# Mutating a nanobody against an SCP2 domain-containing protein

The target was an SCP2 domain-containing protein.

Target sequence: MTTVADIVSTMKSKFNASAAAGLDLVFQFNIEDGDNHYLVVKDGTCEVVQGDAENPNVTLIMDSETLKGITSGETDGMQAFMAGKLRAEGDMMLAMKLGELFPV

Starting nanobody, numbered sequentially rather than by an antibody scheme: QVQLQESGGGLVQPGGSLRLSCAASGFTFSTYAMSWVRQAPGEGREWVSSISSDGGAAYYADSVKGRFTIARDNVKNTLYLLMDSLKSDDTAVYYCARHKPRSFFELESWGQGTQVTVSS

All the structures and binding changes described here were predicted by computation, and none was observed in an experiment.

## Trial 1: S103W

S103W versus the template (the best design so far, here the starting nanobody): a large predicted advantage to the template. In the binder's CDR3 loop, S103 had made a backbone-to-backbone hydrogen bond with target G77. With tryptophan there, the nanobody could not be placed reliably on the target. Such a bond needs the main chains to approach closely, which may have left no room for a bulky ring.

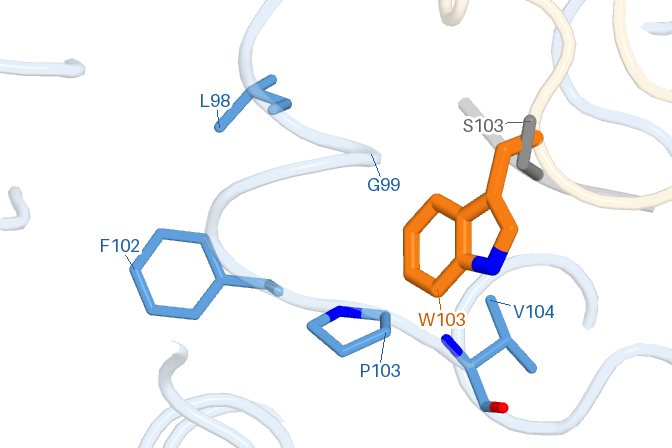
S103W laid onto the template's pose near target L98, G99 and F102, with the old side chain gray, the new one orange and target residues blue. Each close-up shows one of several predicted models, with close polar atoms joined by dashes; the description keeps to bonds found in a majority of the models.

## Trial 2: L107W

For the L107W variant, the predicted verdict was a greatly impaired binder. L107, in CDR3, had rested against M96 on a target helix, whereas the variant had no dependable binding pose. Both side chains are hydrophobic, so the trouble probably lay in tryptophan's size or shape.

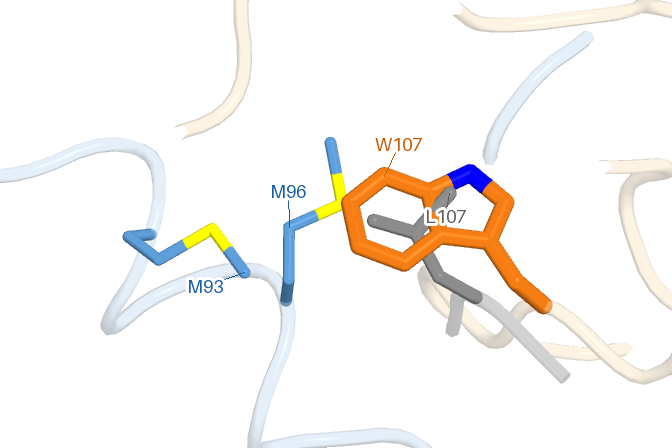
L107W with target M93 and M96.

## Trial 3: P101S

The P101S mutation seemed to do nothing to predicted binding, and it was not kept. Proline and serine alike only grazed target D76 from this CDR3 position, though binder H99 picked up a contact with target M96. The loop apparently did not depend on proline's rigidity here.

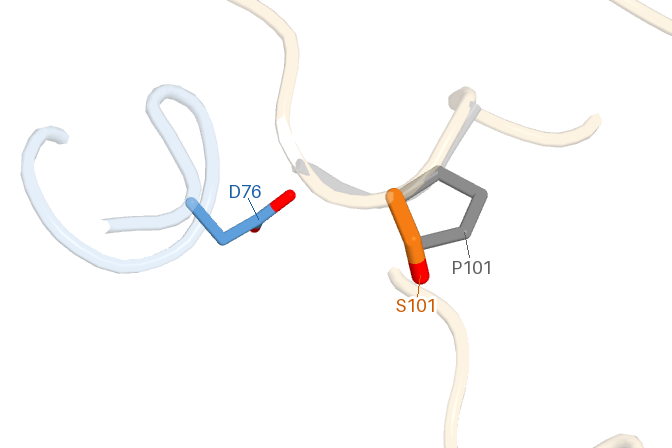
P101S with target D76.

## Trial 4: F104W

Against the template, F104W held a large predicted advantage, and it became the new template. In CDR3, F104 had sat in a mostly hydrophobic pocket formed by target M11, F29, L67, I70, T71 and L98. Tryptophan gave up T71 but also reached target M62, L86 and G99, while keeping the backbone hydrogen bond to target M78. The larger ring probably filled the pocket more completely. Binder H99 again gained target M96, a contact that had brought no evident benefit in trial 3.

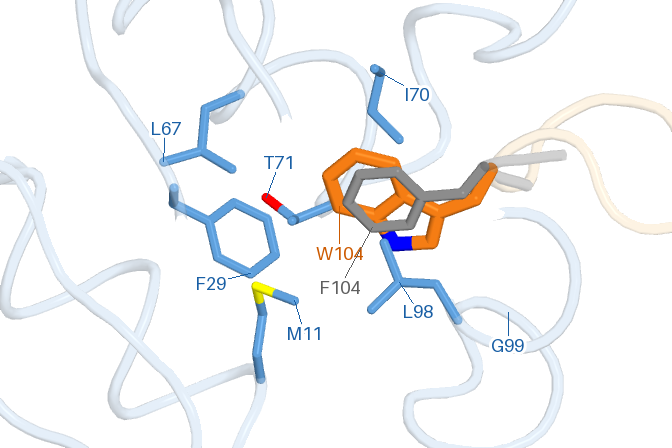
F104W among target M11, F29, L67, I70 and L98.

## Trial 5: A57F and W104M

The computed verdict on A57F with W104M was a greatly impaired binder. A57, in CDR2, had touched target M82, and W104 had occupied the pocket. No trustworthy pose emerged for the double mutant. Losing the tryptophan ring was a plausible cause, but its effect could not be separated from that of the added bulk at position 57.

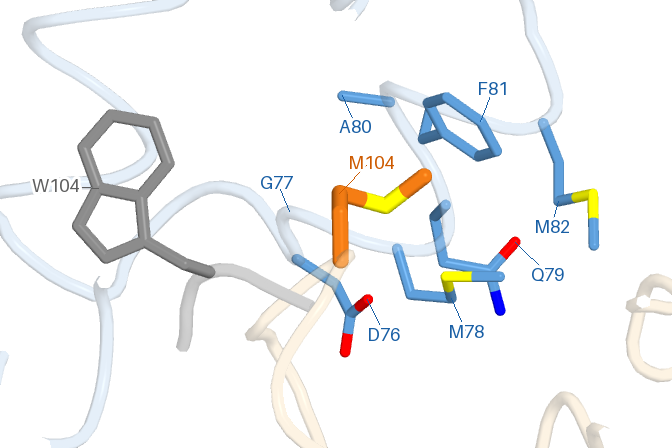
W104M laid onto the template's pose, with target residues D76 through M82.

## Trial 6: S50M

The S50M mutation seemed to hurt predicted binding. The small CDR2 serine had only brushed target M78, M82 and M96, while methionine pressed against target M78, F81 and M82. Extra hydrophobic contact would ordinarily look attractive, so the contacts did not explain the loss. Crowding was one possibility.

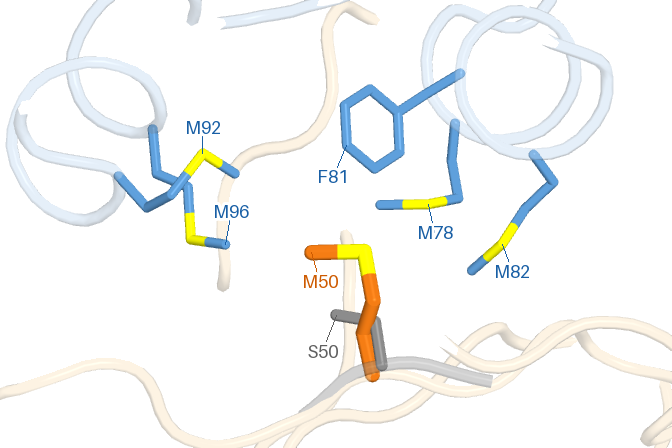
S50M with target M78, F81, M82 and M96.

## Trial 7: R102G and W104F

R102G with W104F versus the template: a large predicted advantage to the template. Glycine kept the backbone hydrogen bond from CDR3 position 102 to target D76 and added one to target G77. Phenylalanine, however, reached only target M11, F29, I70 and L98, and lost the backbone bond to M78. Binder S52 and Y59 also came away from target M82, although binder E106 gained target E100. Given trial 4, the smaller ring was a likely contributor, but a more flexible loop could also have mattered.

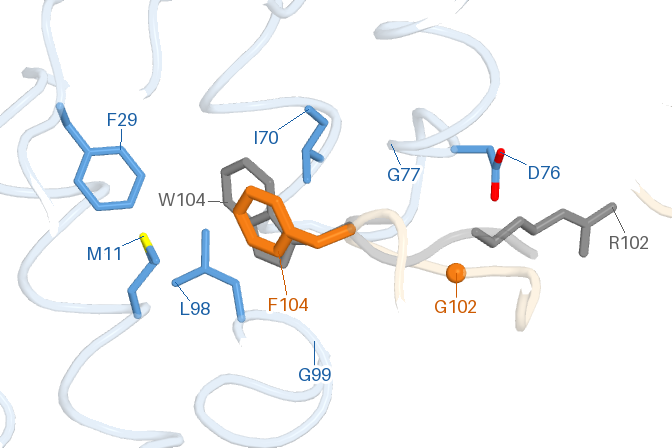
W104F and R102G with target M11, F29, I70, D76, G77 and L98.

## Trial 8: L107W

For L107W, now made alongside W104, the predicted verdict was again a greatly impaired binder. This time there was a pose to inspect. Where leucine had met only target M96, tryptophan also touched M78 and M93. Binder H99 gained a hydrogen bond to target D76, and W104 reached target T71. Meanwhile, binder A33, V37 and S52 lost their contacts with target M78, M93 and M82, respectively. The big ring may have made its own contacts by displacing other parts of the nanobody.

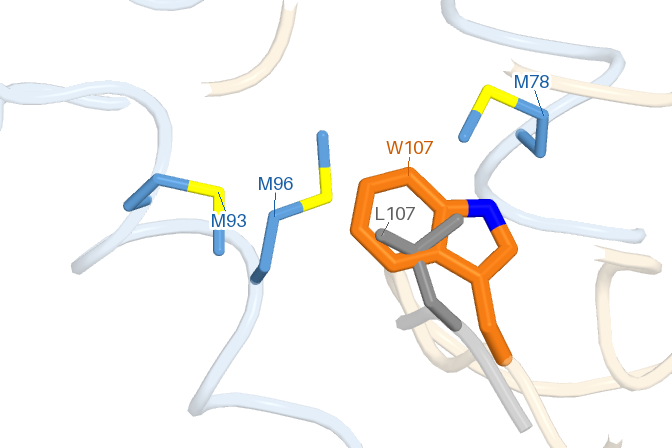
L107W with target M78, M93 and M96.

## Trial 9: R102M and W104M

Together, R102M and W104M seemed to hurt predicted binding badly. Binder M102 kept the backbone bond to target D76 and lay along target E74, T75 and D76. Binder M104 touched target M11, I70, T71 and L98, but lost F29, M62 and L86, among others, along with the backbone bond to M78. Binder F105 also lost target L60. A flexible methionine was probably a poor substitute for a broad, rigid ring, though neither mutation was tested alone.

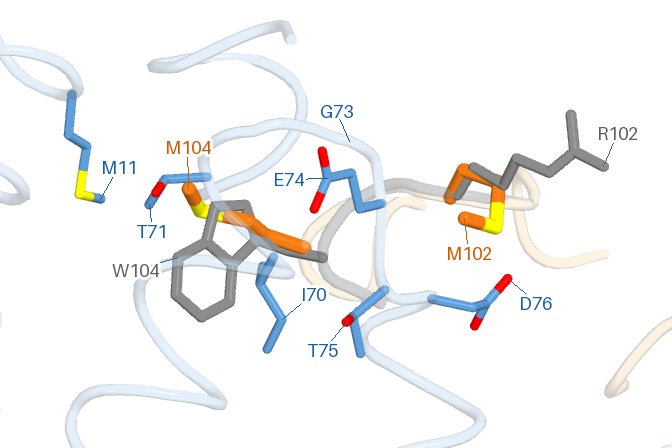
W104M and R102M with target M11, I70, T71 and G73 through D76.

## Trial 10: Y59D

Y59D versus the template was a predicted tie, so tyrosine stayed. This CDR2 residue had leaned on target F81 and M82, which the shorter aspartate hardly reached. Binder S52 also lost target M82, while W104 gained target T71. The tyrosine's packing apparently contributed little in this template, or its loss was offset elsewhere.

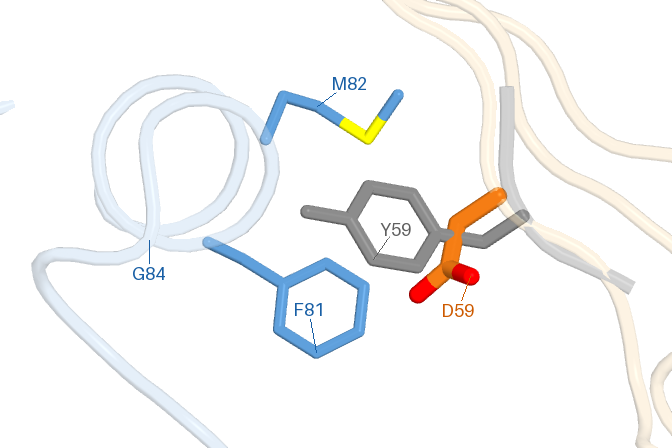
Y59D with target F81, M82 and G84.

## Trial 11: E106K

The computed verdict on E106K was an impaired binder. Glutamate and lysine both touched target G99 from CDR3, so the visible changes were at nearby W104. It traded its backbone hydrogen bond with target M78 for one with G99, and stopped packing against target L86 and G99. Reversing the charge may have shifted how the loop seated its tryptophan.

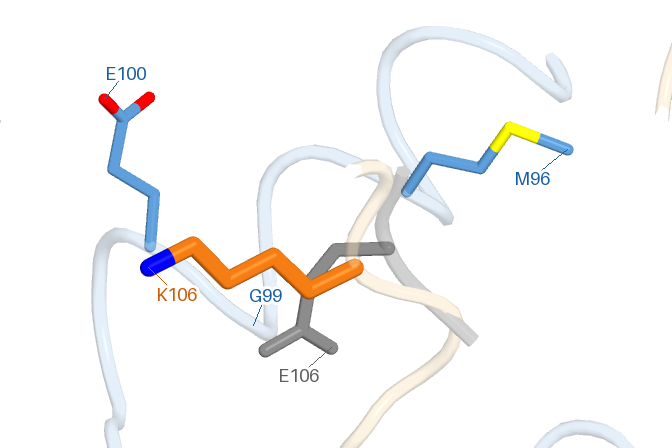
E106K with target M96, G99 and E100.

## Trial 12: A57V and E108D

The A57V and E108D pair seemed to help predicted binding, and both mutations entered the template. Valine kept alanine's contact with target M82 and offered it a little more hydrophobic surface. CDR3 position 108 had no lasting target contact as either glutamate or aspartate, but binder W110, in the framework, now met target M93. The gain could have come from either mutation or from both.

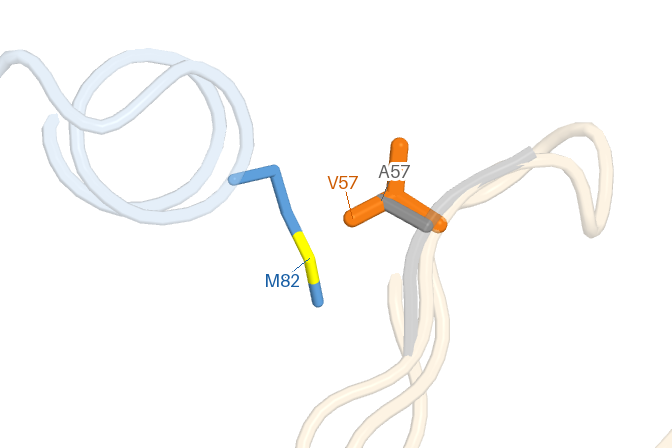
A57V with target M82.

## Trial 13: V57Y

Between V57Y and the template, the predicted advantage went to the template. Tyrosine touched target M82 as valine had, but neighbouring binder Y59 lost a hydrogen bond to the backbone of target F81. An aromatic ring may have been too large for CDR2 to settle as before. Since Y59 had been replaceable in trial 10, the lost bond might have been a symptom rather than the cause.

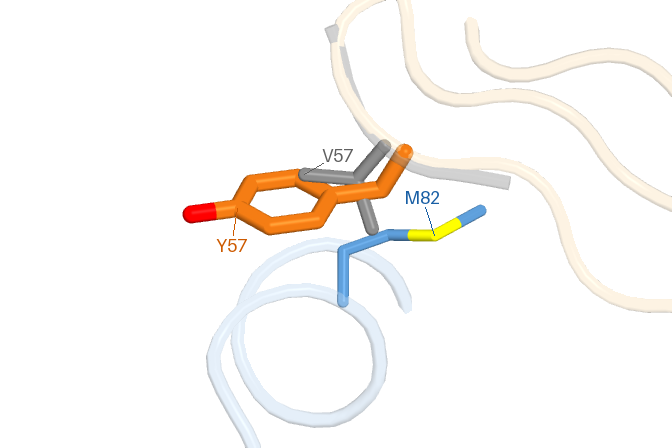
V57Y with target M82.

## Trial 14: W104L

For the W104L variant, the predicted verdict was a greatly impaired binder. Of the pocket lining that tryptophan had touched, leucine reached only target I70 and L98. The backbone bond to target M78 disappeared, as did binder A33's contact with that residue. This single mutation suggested that hydrophobicity alone was not enough at position 104, where size and shape also seemed to count.

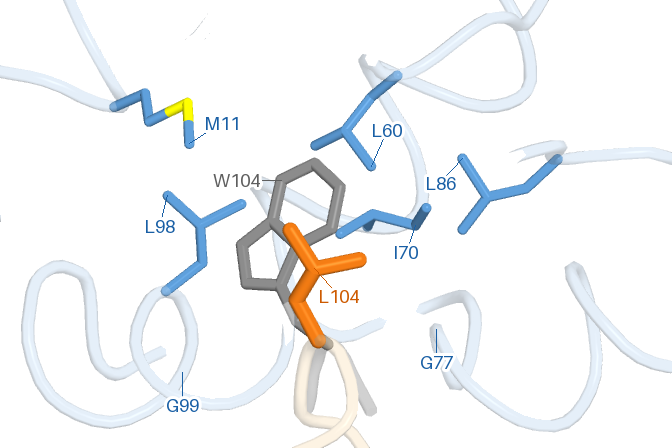
W104L with target M11, I70, L86 and L98.

## Trial 15: F105L

The F105L mutation seemed to help predicted binding, and it was carried into the template. At this CDR3 position, leucine retained phenylalanine's contacts with target M78, F81, L86 and M96, but gave up L60, A88 and A95. Next door, binder W104 gained target T71. The smaller side chain may have let the loop and its tryptophan sit more comfortably, although the contacts alone did not establish why less packing was favored.

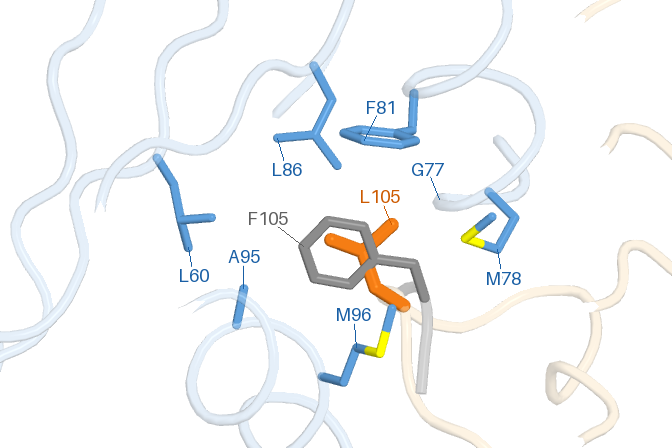
F105L with target L60, M78, F81, L86, A95 and M96.

## Trial 16: S50I and H99Y

The computed verdict on S50I with H99Y was a greatly impaired binder. Isoleucine pressed against target M78 and M82, which serine had only skimmed. In CDR3, tyrosine kept histidine's contacts with target M78 and M96. Binder Y59 lost its hydrogen bond to the backbone of target F81. Both mutations added bulk around target M78, so crowding was plausible and would agree with trial 6, but the blame could not be assigned to either one.

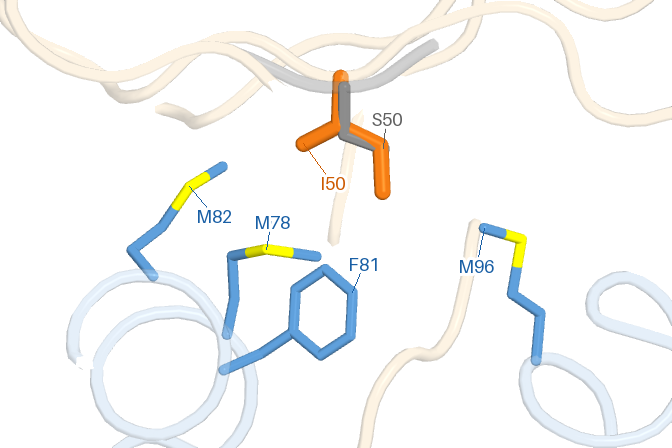
S50I with target M78, F81, M82 and M96.

## Trial 17: W104F

W104F versus the template: a predicted advantage to the template. Phenylalanine preserved the backbone bond to target M78 and much of the pocket packing, but no longer reached target M62, L86 or G99. Because the bond survived, the comparison pointed to tryptophan's extra reach as the source of its advantage, as trial 4 had.

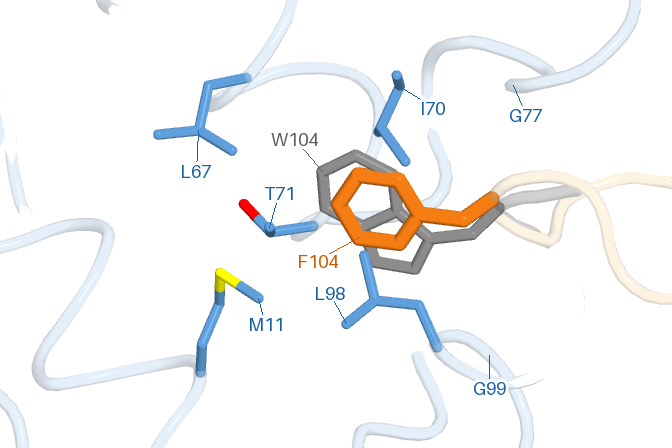
W104F with target M11, L67, I70, T71, L98 and G99.

## The final design and what this target wants

The best design was the template left by trial 15. It carried A57V, F104W, F105L and E108D, and was predicted to bind far better than the starting nanobody, with a confidently modelled interface.

Final sequence: QVQLQESGGGLVQPGGSLRLSCAASGFTFSTYAMSWVRQAPGEGREWVSSISSDGGVAYYADSVKGRFTIARDNVKNTLYLLMDSLKSDDTAVYYCARHKPRSWLELDSWGQGTQVTVSS

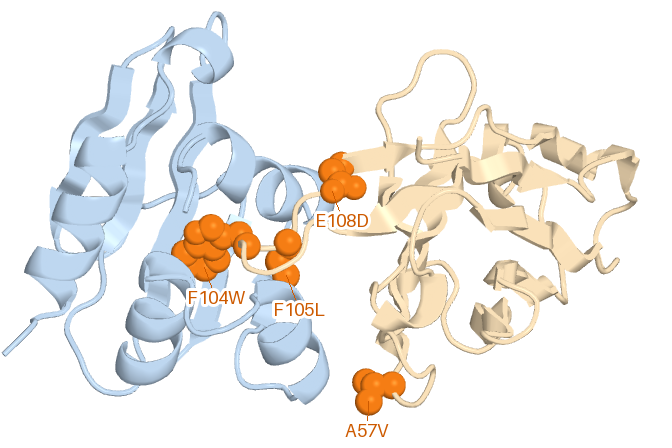
The whole final complex, with the target pale blue, the binder pale orange and the side chains that differ from the start as orange spheres.

Above all, the predictions favored tryptophan at binder position 104, filling the target pocket lined by M11, F29, M62, L67, I70, L86 and L98. Phenylalanine and leucine fell short, and methionine appeared only in double mutants that fared badly. Around this anchor, the favored CDR3 made backbone hydrogen bonds from positions 102, 103 and 104 to target D76, G77 and M78.

On the target's methionine-rich surface (M78, M82, M92, M93 and M96), the predictions favored modest side chains: leucine at binder positions 105 and 107, serine at 50, and valine at 57, the last tested only together with aspartate at 108. Binder A33, S52 and H99 and the framework residues V37, W47 and W110 also covered this surface, though their separate contributions were untested. Binder positions 59 and 101 tolerated aspartate and serine, respectively.

The predictions argued against tryptophan at binder position 103 or 107, larger hydrophobic residues at 50, tyrosine at 57, and lysine in place of glutamate at 106. A large ring was rewarded in the pocket, while at several other positions added bulk weakened predicted binding even when it created new contacts.